Scientist: The target is a Hedgehog/Intein (Hint) domain-containing protein, possibly just one domain of it.

Target sequence: MPKIDPDPIEEFDCKDQNGKPVIVSKHAILSESSALIGDKVRTSSASHTFRMNGREVIQIDEQTFKVPQTDQLLKIQP

Starting antibody Fv: VH: EVQLQQSGPELVKPGASVKISCKASGYSSHQRLLNWMKQSPEKSLEWIGEINTGTGETTDNQKFKAKATLTVDKSSSTAYMQLKSLTSEDSAVYYCARMLLDYWGQGTSVTVSS VL: DIVLTQSPASLAVSLGQRATISCRASESLLDGDENYLQWYQQKPGQPPKVLIYAASLLKSGVPARFSGSGSGTDFSLNIHPVEEDDIAMYFCQQFSKEPYTFGGGTKLEIK

Backbone model:
């Protein structure tokens, strides 16, 4: 089970296909080999997960996330 | 950290206009939406509208369409709401907040008094 | 417009007991698997503060004694155990359909 930094790197103002507002947050995926003595764990920025309301979502292009369970599209507001 | 700093309280006469400011800081490049709310004394909150601070595009509650005009000055990262033709019914605290209303400005009291 | 009806309008609870606040929506707030309902706390002279989003998800930094439940049209906010710091107004609010609307509020007091 991968560890996820609970503090988001970035937050995206999105709206779904019906115009409802949602926030998508970007989180680093923490590696056990990235642990630092006395400091919080850090990972490379190459490993990320996106979340919406506790669910993982997938970025499918520069302006769009998808909720895999429902196929709902979330558009990043320009 | 996100901060929304609003302009100070306003005491105005009926028929006048007022312009309230909300300066955003600490936003990421992807957090563009700002909302405005009205809270009358001892009443629930009412949503006035939303502005995209990057594009200036607005979504307005029809109830407030003739009363409130939302604008933004991109160079200063400051959003504005102008209330016109003020009456005693417009006396309230007005708030700005980011999308999903999870961070709010401190509020701006507007008192309309003859 | 979606009407949110809160009950009770005011509530007095002994320290350590449970407070339950109801919010009923005139239309379903469920779309897909998401309920577009939030709960706020507002103390005098302060802006509202989010407690619960998506009907049941606790906002970071909010004590675990707050919880939200319900789906569709019927929602509840629970506070257990009630502490002195919880004296405030509480509002529900929907993001399901524009214009976004708020409940009328519930005043919580300690008796």
């Amino acid at each position: 089970m991968p560890k996820i930094d609970p503090d988001p790197i970035e937050e995206f103002d999105c709206k779904d296909q019906n115009g409802k507002p949602v926030i998508v947050s970007k989180h680093a995926i923490l590696s056990e080999s990235s642990a630092l003595i006395g400091d919080k764990v850090r990972t490379s920025s190459a490993s990320h997960t996106f979340r919406m309301n506790g669910r993982e979502v997938i970025q499918i292009d520069e302006q769009t996330f998808k909720v895999p369970q429902t196929d709902q599209l979330l558009k990043i507001q320009p | 950290e996100v901060q929304l700093q609003q302009s100070g309280p306003e005491l105005v006469k009926p028929g006048a206009s007022v312009k309230i400011s909300c300066k955003a800081s600490g936003y990421s490049s992807h957090q563009r939406l700002l909302n405005w709310m009205k809270q009358s004394p001892e009443k629930s909150l009412e949503w006035i509208g939303e502005i995209n601070t990057g594009t200036g595009e607005t979504t307005d509650n029809q109830k407030f369409k003739a009363k409130a005009t939302l604008t933004v000055d991109k160079s200063s990262s400051t959003a504005y709401m102008q209330l016109k033709s003020l009456t005693s019914e417009d006396s309230a605290v007005y708030y700005c907040a980011r999308m999903l209303l999870d961070y709010w400005g401190q509020g701006t009291s507007v008192t309309v008094s003859s | 417009d979606i009407v949110l009806t809160q009950s009770p309008a005011s509530l007095a609870v002994s320290l350590g007991q449970r407070a339950t606040i109801s919010c009923r929506a005139s239309e379903s707030l469920l779309d897909g698997d998401e309920n577009y309902l939030q709960w706020y706390q507002q103390k005098p002279g302060q802006p509202p503060k989010v407690l619960i989003y998506a009907a049941s998800l606790l906002k970071s930094g909010v004590p675990a004694r707050f919880s939200g439940s319900g789906s569709g049209t019927d929602f509840s906010l629970n506070i257990h155990p009630v502490e002195e710091d919880d004296i405030a107004m509480y509002f529900c609010q929907q993001f399901s359909k524009e214009p976004y609307t708020f409940g009328g509020g519930t005043k919580l007091e300690i008796k």

Colleague: Every structure and binding outcome here is predicted by computation, not measured.

Scientist: Numbering each chain sequentially, what does valine in place of light Asp33, in CDR-L1, do?

Colleague: Predicted binding is essentially unchanged. Aspartate forms a salt bridge with the target's Arg55, whereas valine rests against that arginine and hydrogen-bonds to it through the backbone. The exchange seems even, and the starting design remains the parent, the best so far, on which each candidate is built.

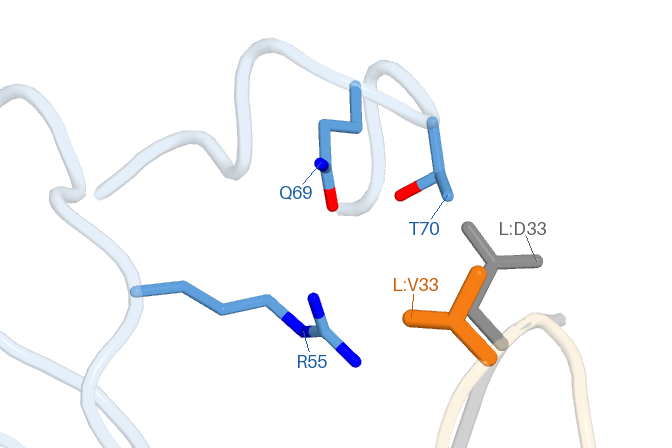
Valine (orange) in place of light Asp33 (gray), with target Arg55, Gln69 and Thr70 in blue. Here and below, any dashes link polar atoms that lie close in one sampled model; some don't hold up in repeat predictions, and the text doesn't count them.

Scientist: And asparagine in place of light Ser96, in CDR-L3?

Colleague: There is no predicted gain or loss. Serine only grazes target Lys20, and the longer amide hydrogen-bonds to it. Other contacts come and go, including a lost one between light Glu34 and target Met52, which may offset the new bond. Serine stays.

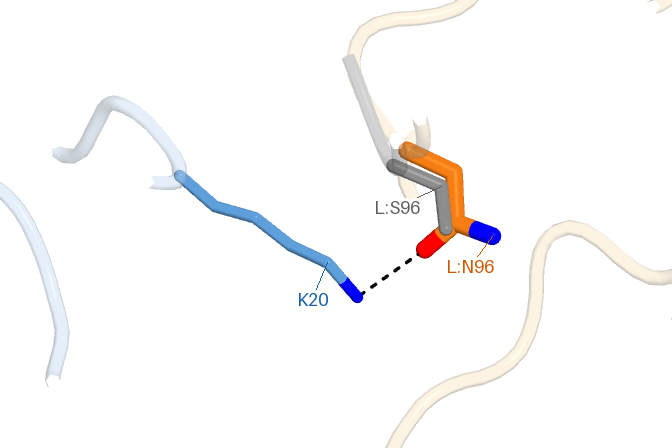
Asparagine in place of light Ser96, with target Lys20.

Scientist: What about tryptophan in place of light Tyr36, in CDR-L1?

Colleague: It is predicted to bind about as well as the parent. Tyrosine hydrogen-bonds to target Asp16 and lies against Lys20. Tryptophan gives up the bond but spreads across the target's Lys20, Pro21 and Val22, perhaps making up for that and a few contacts lost nearby. We keep tyrosine.

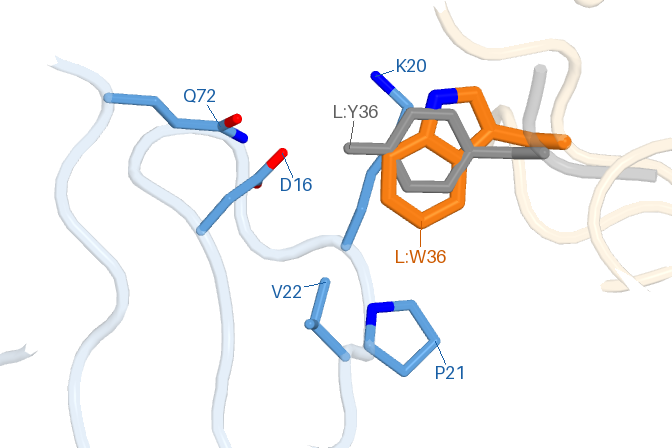
Tryptophan in place of light Tyr36, with target Asp16, Lys20, Pro21 and Val22.

Scientist: How does threonine in place of heavy Ser29, in CDR-H1, fare?

Colleague: The prediction hardly moves. Serine just brushes target Glu10 and threonine makes no consistent contact, so this side chain probably contributes little. The parent stands.

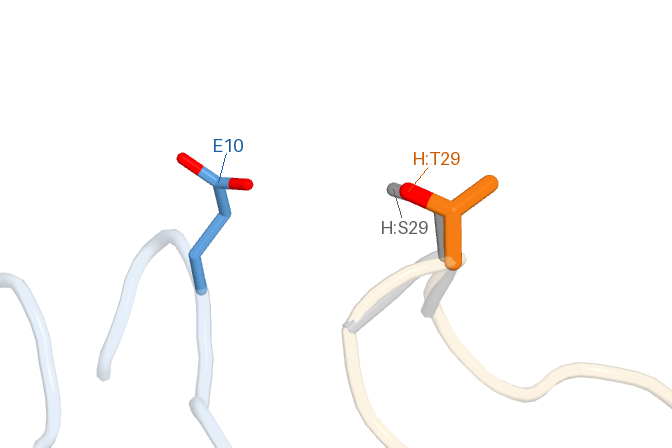
Threonine in place of heavy Ser29, with target Glu10.

Scientist: In the same loop, what about glycine in place of heavy Leu33?

Colleague: Predicted binding holds level. Leucine's packing against target Asp13 and Gln77 disappears, but the backbone hydrogen bond to Asp13 survives, suggesting that the main chain matters more here. With nothing gained, leucine stays.

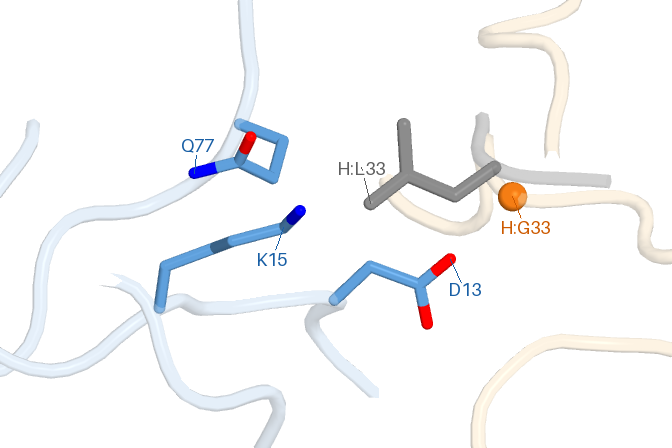
Glycine in place of heavy Leu33, with target Asp13, Lys15 and Gln77.

Scientist: What comes of leucine in place of light Phe95, in CDR-L3?

Colleague: A predicted gain. Both side chains sit against target Pro21, but with leucine, the backbone of neighboring light Ser96 also hydrogen-bonds to target Lys20. The smaller, more flexible hydrophobe may let the loop settle closer to that strand. This candidate becomes the parent.

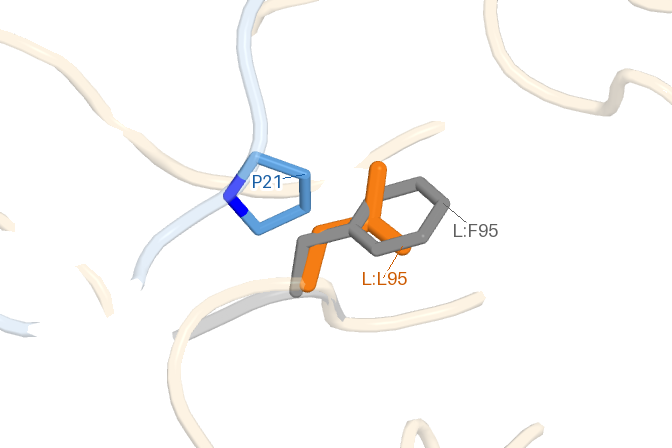
Leucine in place of light Phe95, with target Pro21.

Scientist: And tyrosine in place of heavy Leu101, in CDR-H3?

Colleague: It makes no clear difference to predicted binding. Tyrosine keeps leucine's contacts with target Glu11 and Ile23, and adds packing and a hydrogen bond with Asp13. That aspartate already has partners in CDR-H1, so another may be worth little. Leucine remains.

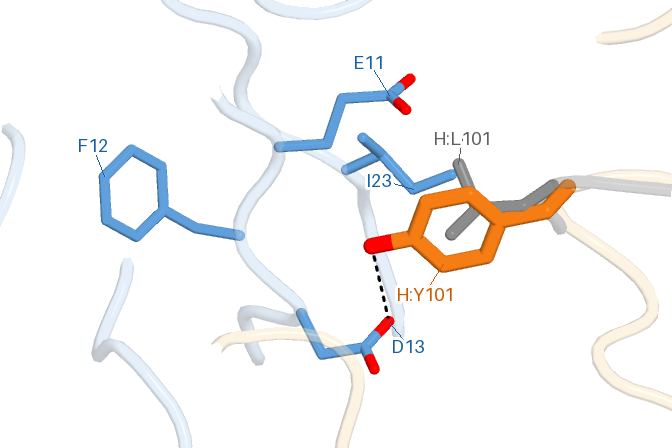
Tyrosine in place of heavy Leu101, with target Glu11, Asp13 and Ile23.

Scientist: What happens with leucine in place of light Tyr36?

Colleague: That is predicted to weaken binding greatly. Where tyrosine engages target Asp16 and Lys20, the leucine candidate has no reliable placement on the target, so its contacts can't be read. Given that tryptophan is tolerated, I suspect the loss of a broad ring matters more than the loss of the hydroxyl. Tyrosine stays.

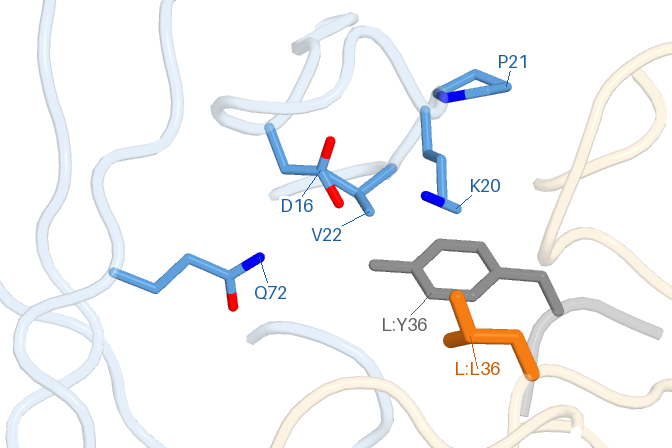
Leucine in place of light Tyr36, with target Asp16, Lys20, Pro21 and Val22.

Scientist: How about glutamine in place of light Ala54, in CDR-L2?

Colleague: This gives a predicted loss. Either residue touches target Asn53, but with glutamine, light Glu34 no longer packs against the target's Met52 and Asn53. The longer side chain may crowd that loop, and a new bond from heavy Gln31 to target Glu11 evidently doesn't compensate. We keep alanine.

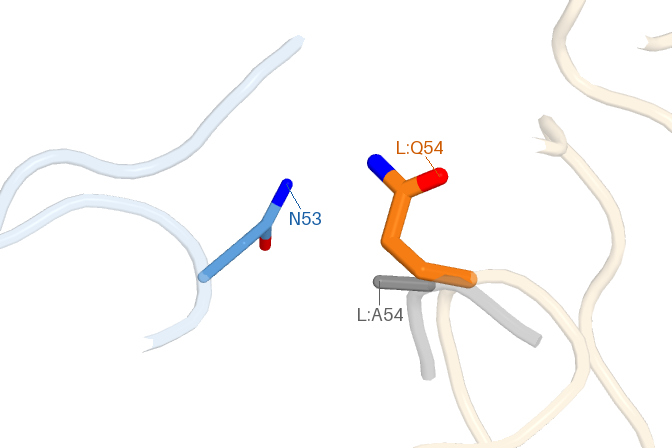
Glutamine in place of light Ala54, with target Asn53.

Scientist: And aspartate in place of light Tyr36?

Colleague: Binding is predicted to weaken. Aspartate forms a salt bridge with target Lys20, but tyrosine's packing there and its bond to Asp16 are gone. Light Asp31 also loses its packing against target Lys20 and its bond to Asn18. The charge pair seems only a partial substitute for the ring, so the parent stands.

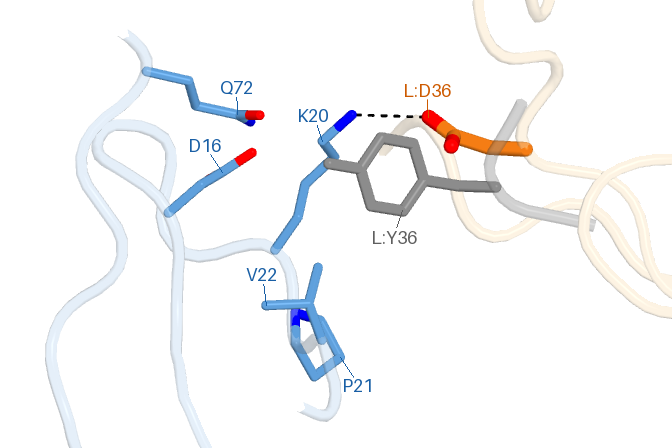
Aspartate in place of light Tyr36, with target Asp16, Lys20 and Gln72.

Scientist: What about isoleucine in place of light Tyr36?

Colleague: The predicted loss is large. As with leucine, no trustworthy bound arrangement emerges. A branched aliphatic chain apparently can't stand in for tyrosine beside target Asp16 and Lys20, and the mutation is dropped.

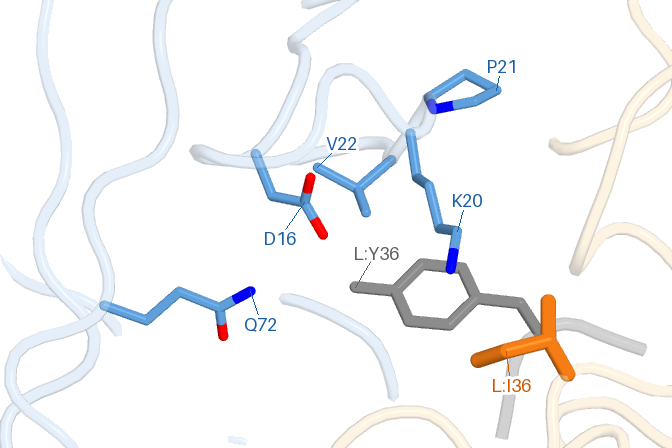
Isoleucine in place of light Tyr36, with target Asp16, Lys20 and Val22.

Scientist: What does lysine in place of heavy His30, in CDR-H1, do?

Colleague: It leaves predicted binding much the same. Histidine hydrogen-bonds to target Glu10 and packs against Glu10 and Phe12, while lysine finds no stable partner despite the nearby acid. Gains elsewhere may balance this: heavy Arg98 pairs with target Asp13, and the light Asp33 backbone bonds to target Arg55. Histidine stays.

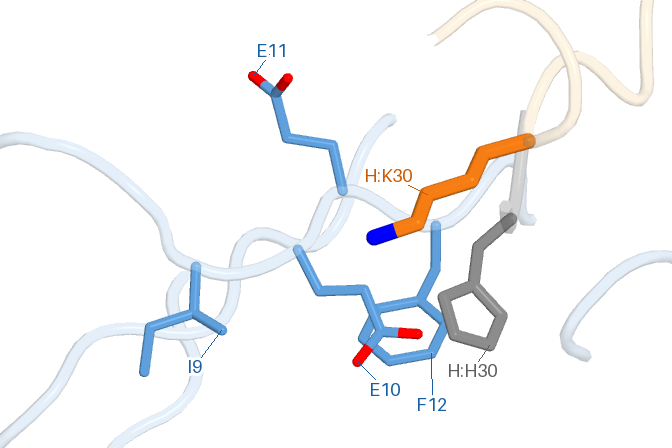
Lysine in place of heavy His30, with target Glu10, Glu11 and Phe12.

Scientist: And histidine in place of light Tyr36?

Colleague: It is predicted to weaken binding sharply. Histidine still touches target Lys20, but the Asp16 bond goes. So do the light Ser96 backbone bond to target Lys20 and the packing of light Glu34 and Ala54 against target Met52 and Asn53, respectively. Aromaticity alone seems insufficient, and the ring probably needs to be large. We keep tyrosine.

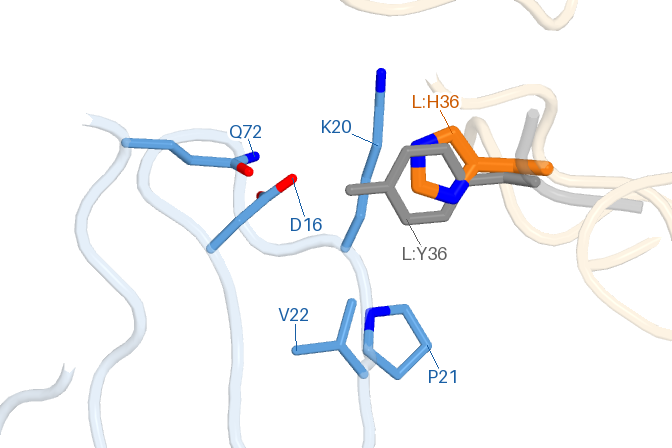
Histidine in place of light Tyr36, with target Asp16, Lys20 and Pro21.

Scientist: How does valine in place of light Leu57, in CDR-L2, compare?

Colleague: It shows a predicted loss, so leucine stays. Both touch target Asn53, and the contacts don't explain the difference. The shorter valine might simply fit less snugly.

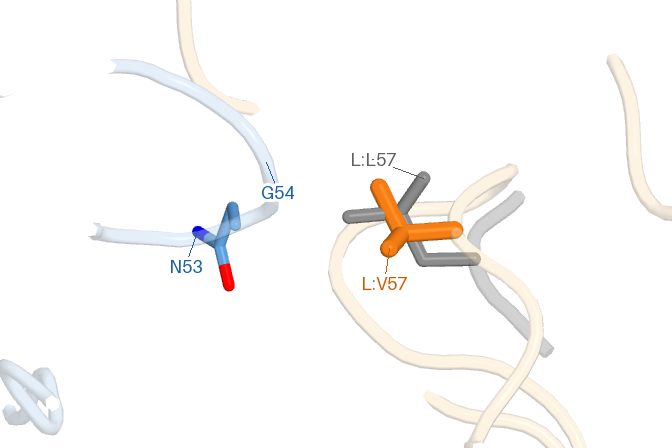
Valine in place of light Leu57, with target Asn53 and Gly54.

Scientist: What about tyrosine in place of heavy Glu50, in CDR-H2?

Colleague: A large predicted loss follows. Glutamate forms a salt bridge with target Lys15, and with tyrosine the complex can't be modelled with confidence. Lost charge, added bulk or both could be responsible. Glutamate remains.

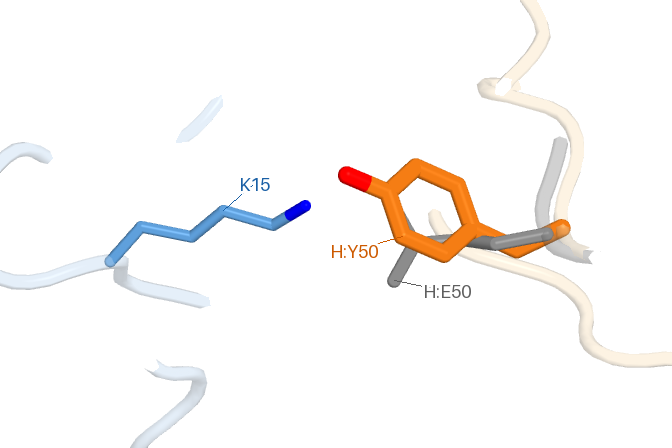
Tyrosine in place of heavy Glu50, overlaid on the parent's pose, with target Lys15.

Scientist: And tyrosine in place of light Gly32, in CDR-L1?

Colleague: That is predicted to strengthen binding. Glycine scarcely reaches target Arg55 and Gln72, whereas tyrosine lies against the target's Gln17, Thr70 and Gln72 and hydrogen-bonds to Gln17. The light Asp33 backbone also gains a bond to target Arg55.

There are costs: the salt bridges from light Asp31 to target Lys20 and from light Asp33 to target Arg55 go, as does the bond from light Tyr36 to target Asp16. Covering a nearly unused polar surface with a ring that can also hydrogen-bond seems to outweigh them. This candidate is the new parent.

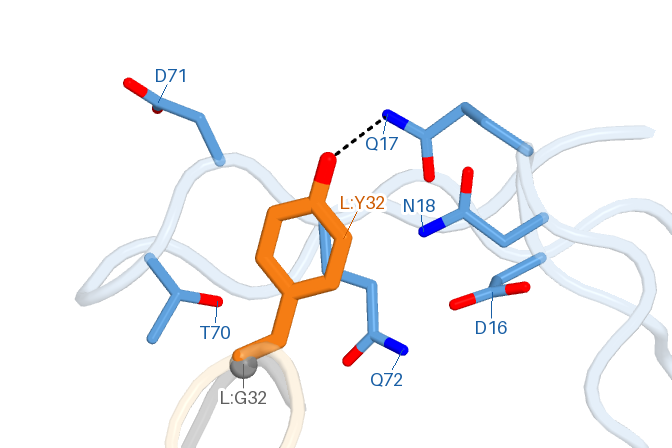
Tyrosine in place of light Gly32, with target Gln17, Thr70 and Gln72.

Scientist: In that loop, what does tryptophan in place of light Glu34 do?

Colleague: Here there is a predicted loss. Tryptophan retains glutamate's packing against target Met52 and Asn53 and touches Arg55, but forfeits the Asn53 hydrogen bond and the Arg55 salt bridge. Light Asp33 takes over the salt bridge while losing its backbone bond to target Arg55 and its contact with Thr70. The site appears to prefer polar pairing to bulk, so glutamate stays.

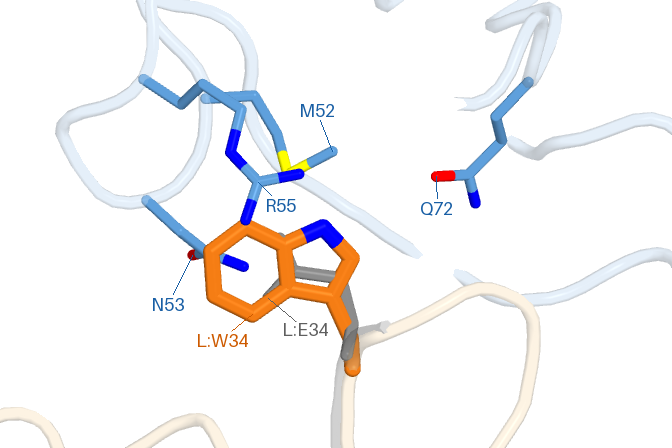
Tryptophan in place of light Glu34, with target Met52, Asn53 and Arg55.

Scientist: And histidine in place of heavy Gln31, in CDR-H1?

Colleague: Predicted binding is about equal. In this parent, glutamine only skims target Glu11 and Asp13. Histidine rests against Glu11, which apparently adds little, and the mutation isn't kept.

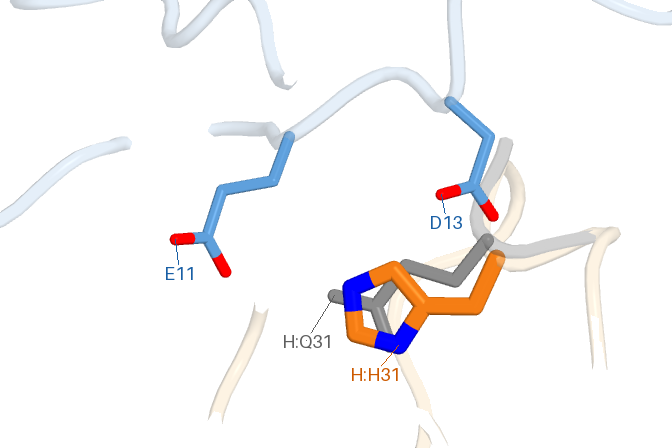
Histidine in place of heavy Gln31, with target Glu11 and Asp13.

Scientist: Which design comes out best overall?

Colleague: The one with leucine in place of light Phe95 and tyrosine in place of light Gly32. It has a confidently modelled interface and a large predicted gain over the start.

Final antibody Fv: VH: EVQLQQSGPELVKPGASVKISCKASGYSSHQRLLNWMKQSPEKSLEWIGEINTGTGETTDNQKFKAKATLTVDKSSSTAYMQLKSLTSEDSAVYYCARMLLDYWGQGTSVTVSS VL: DIVLTQSPASLAVSLGQRATISCRASESLLDYDENYLQWYQQKPGQPPKVLIYAASLLKSGVPARFSGSGSGTDFSLNIHPVEEDDIAMYFCQQLSKEPYTFGGGTKLEIK

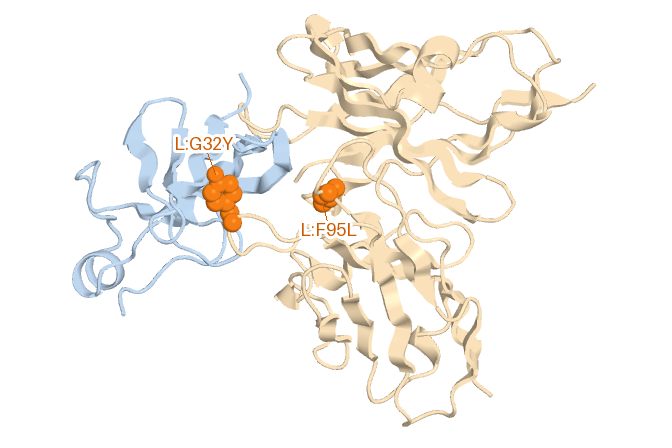
The final complex, with the target pale blue, the antibody pale orange, and the side chains of light Tyr32 and Leu95 as orange spheres.

Scientist: So what does this target want from a binder?

Colleague: On the light chain, the predictions favor large aromatics at 32 and 36. Tyr32 covers the target's Gln17, Thr70 and Gln72, while Tyr36 ends up against target Lys20 and Val22, hydrogen-bonded to Gln72. They favor leucine over phenylalanine at light 95. Around target Asn53, they favor a small residue at light 54, leucine at 57, and glutamate at 34, which also pairs with target Arg55.

On the heavy chain, they favor keeping Glu50 opposite target Lys15. The CDR-H1 backbone grips target Asp13 throughout a change as drastic as glycine at heavy 33, and the side chains at heavy 29, 30 and 31 also tolerate the mutations tried. Heavy Leu100 and Leu101 supply hydrophobic packing around target Ile23, though position 100 is untested.

The predictions argue against aliphatic or smaller residues at light 36, added bulk at light 34 or 54, valine at light 57, and tyrosine at heavy 50. An extra hydrogen bond or salt bridge alone doesn't guarantee a predicted gain, so weigh it against the contacts that it and its neighbors give up.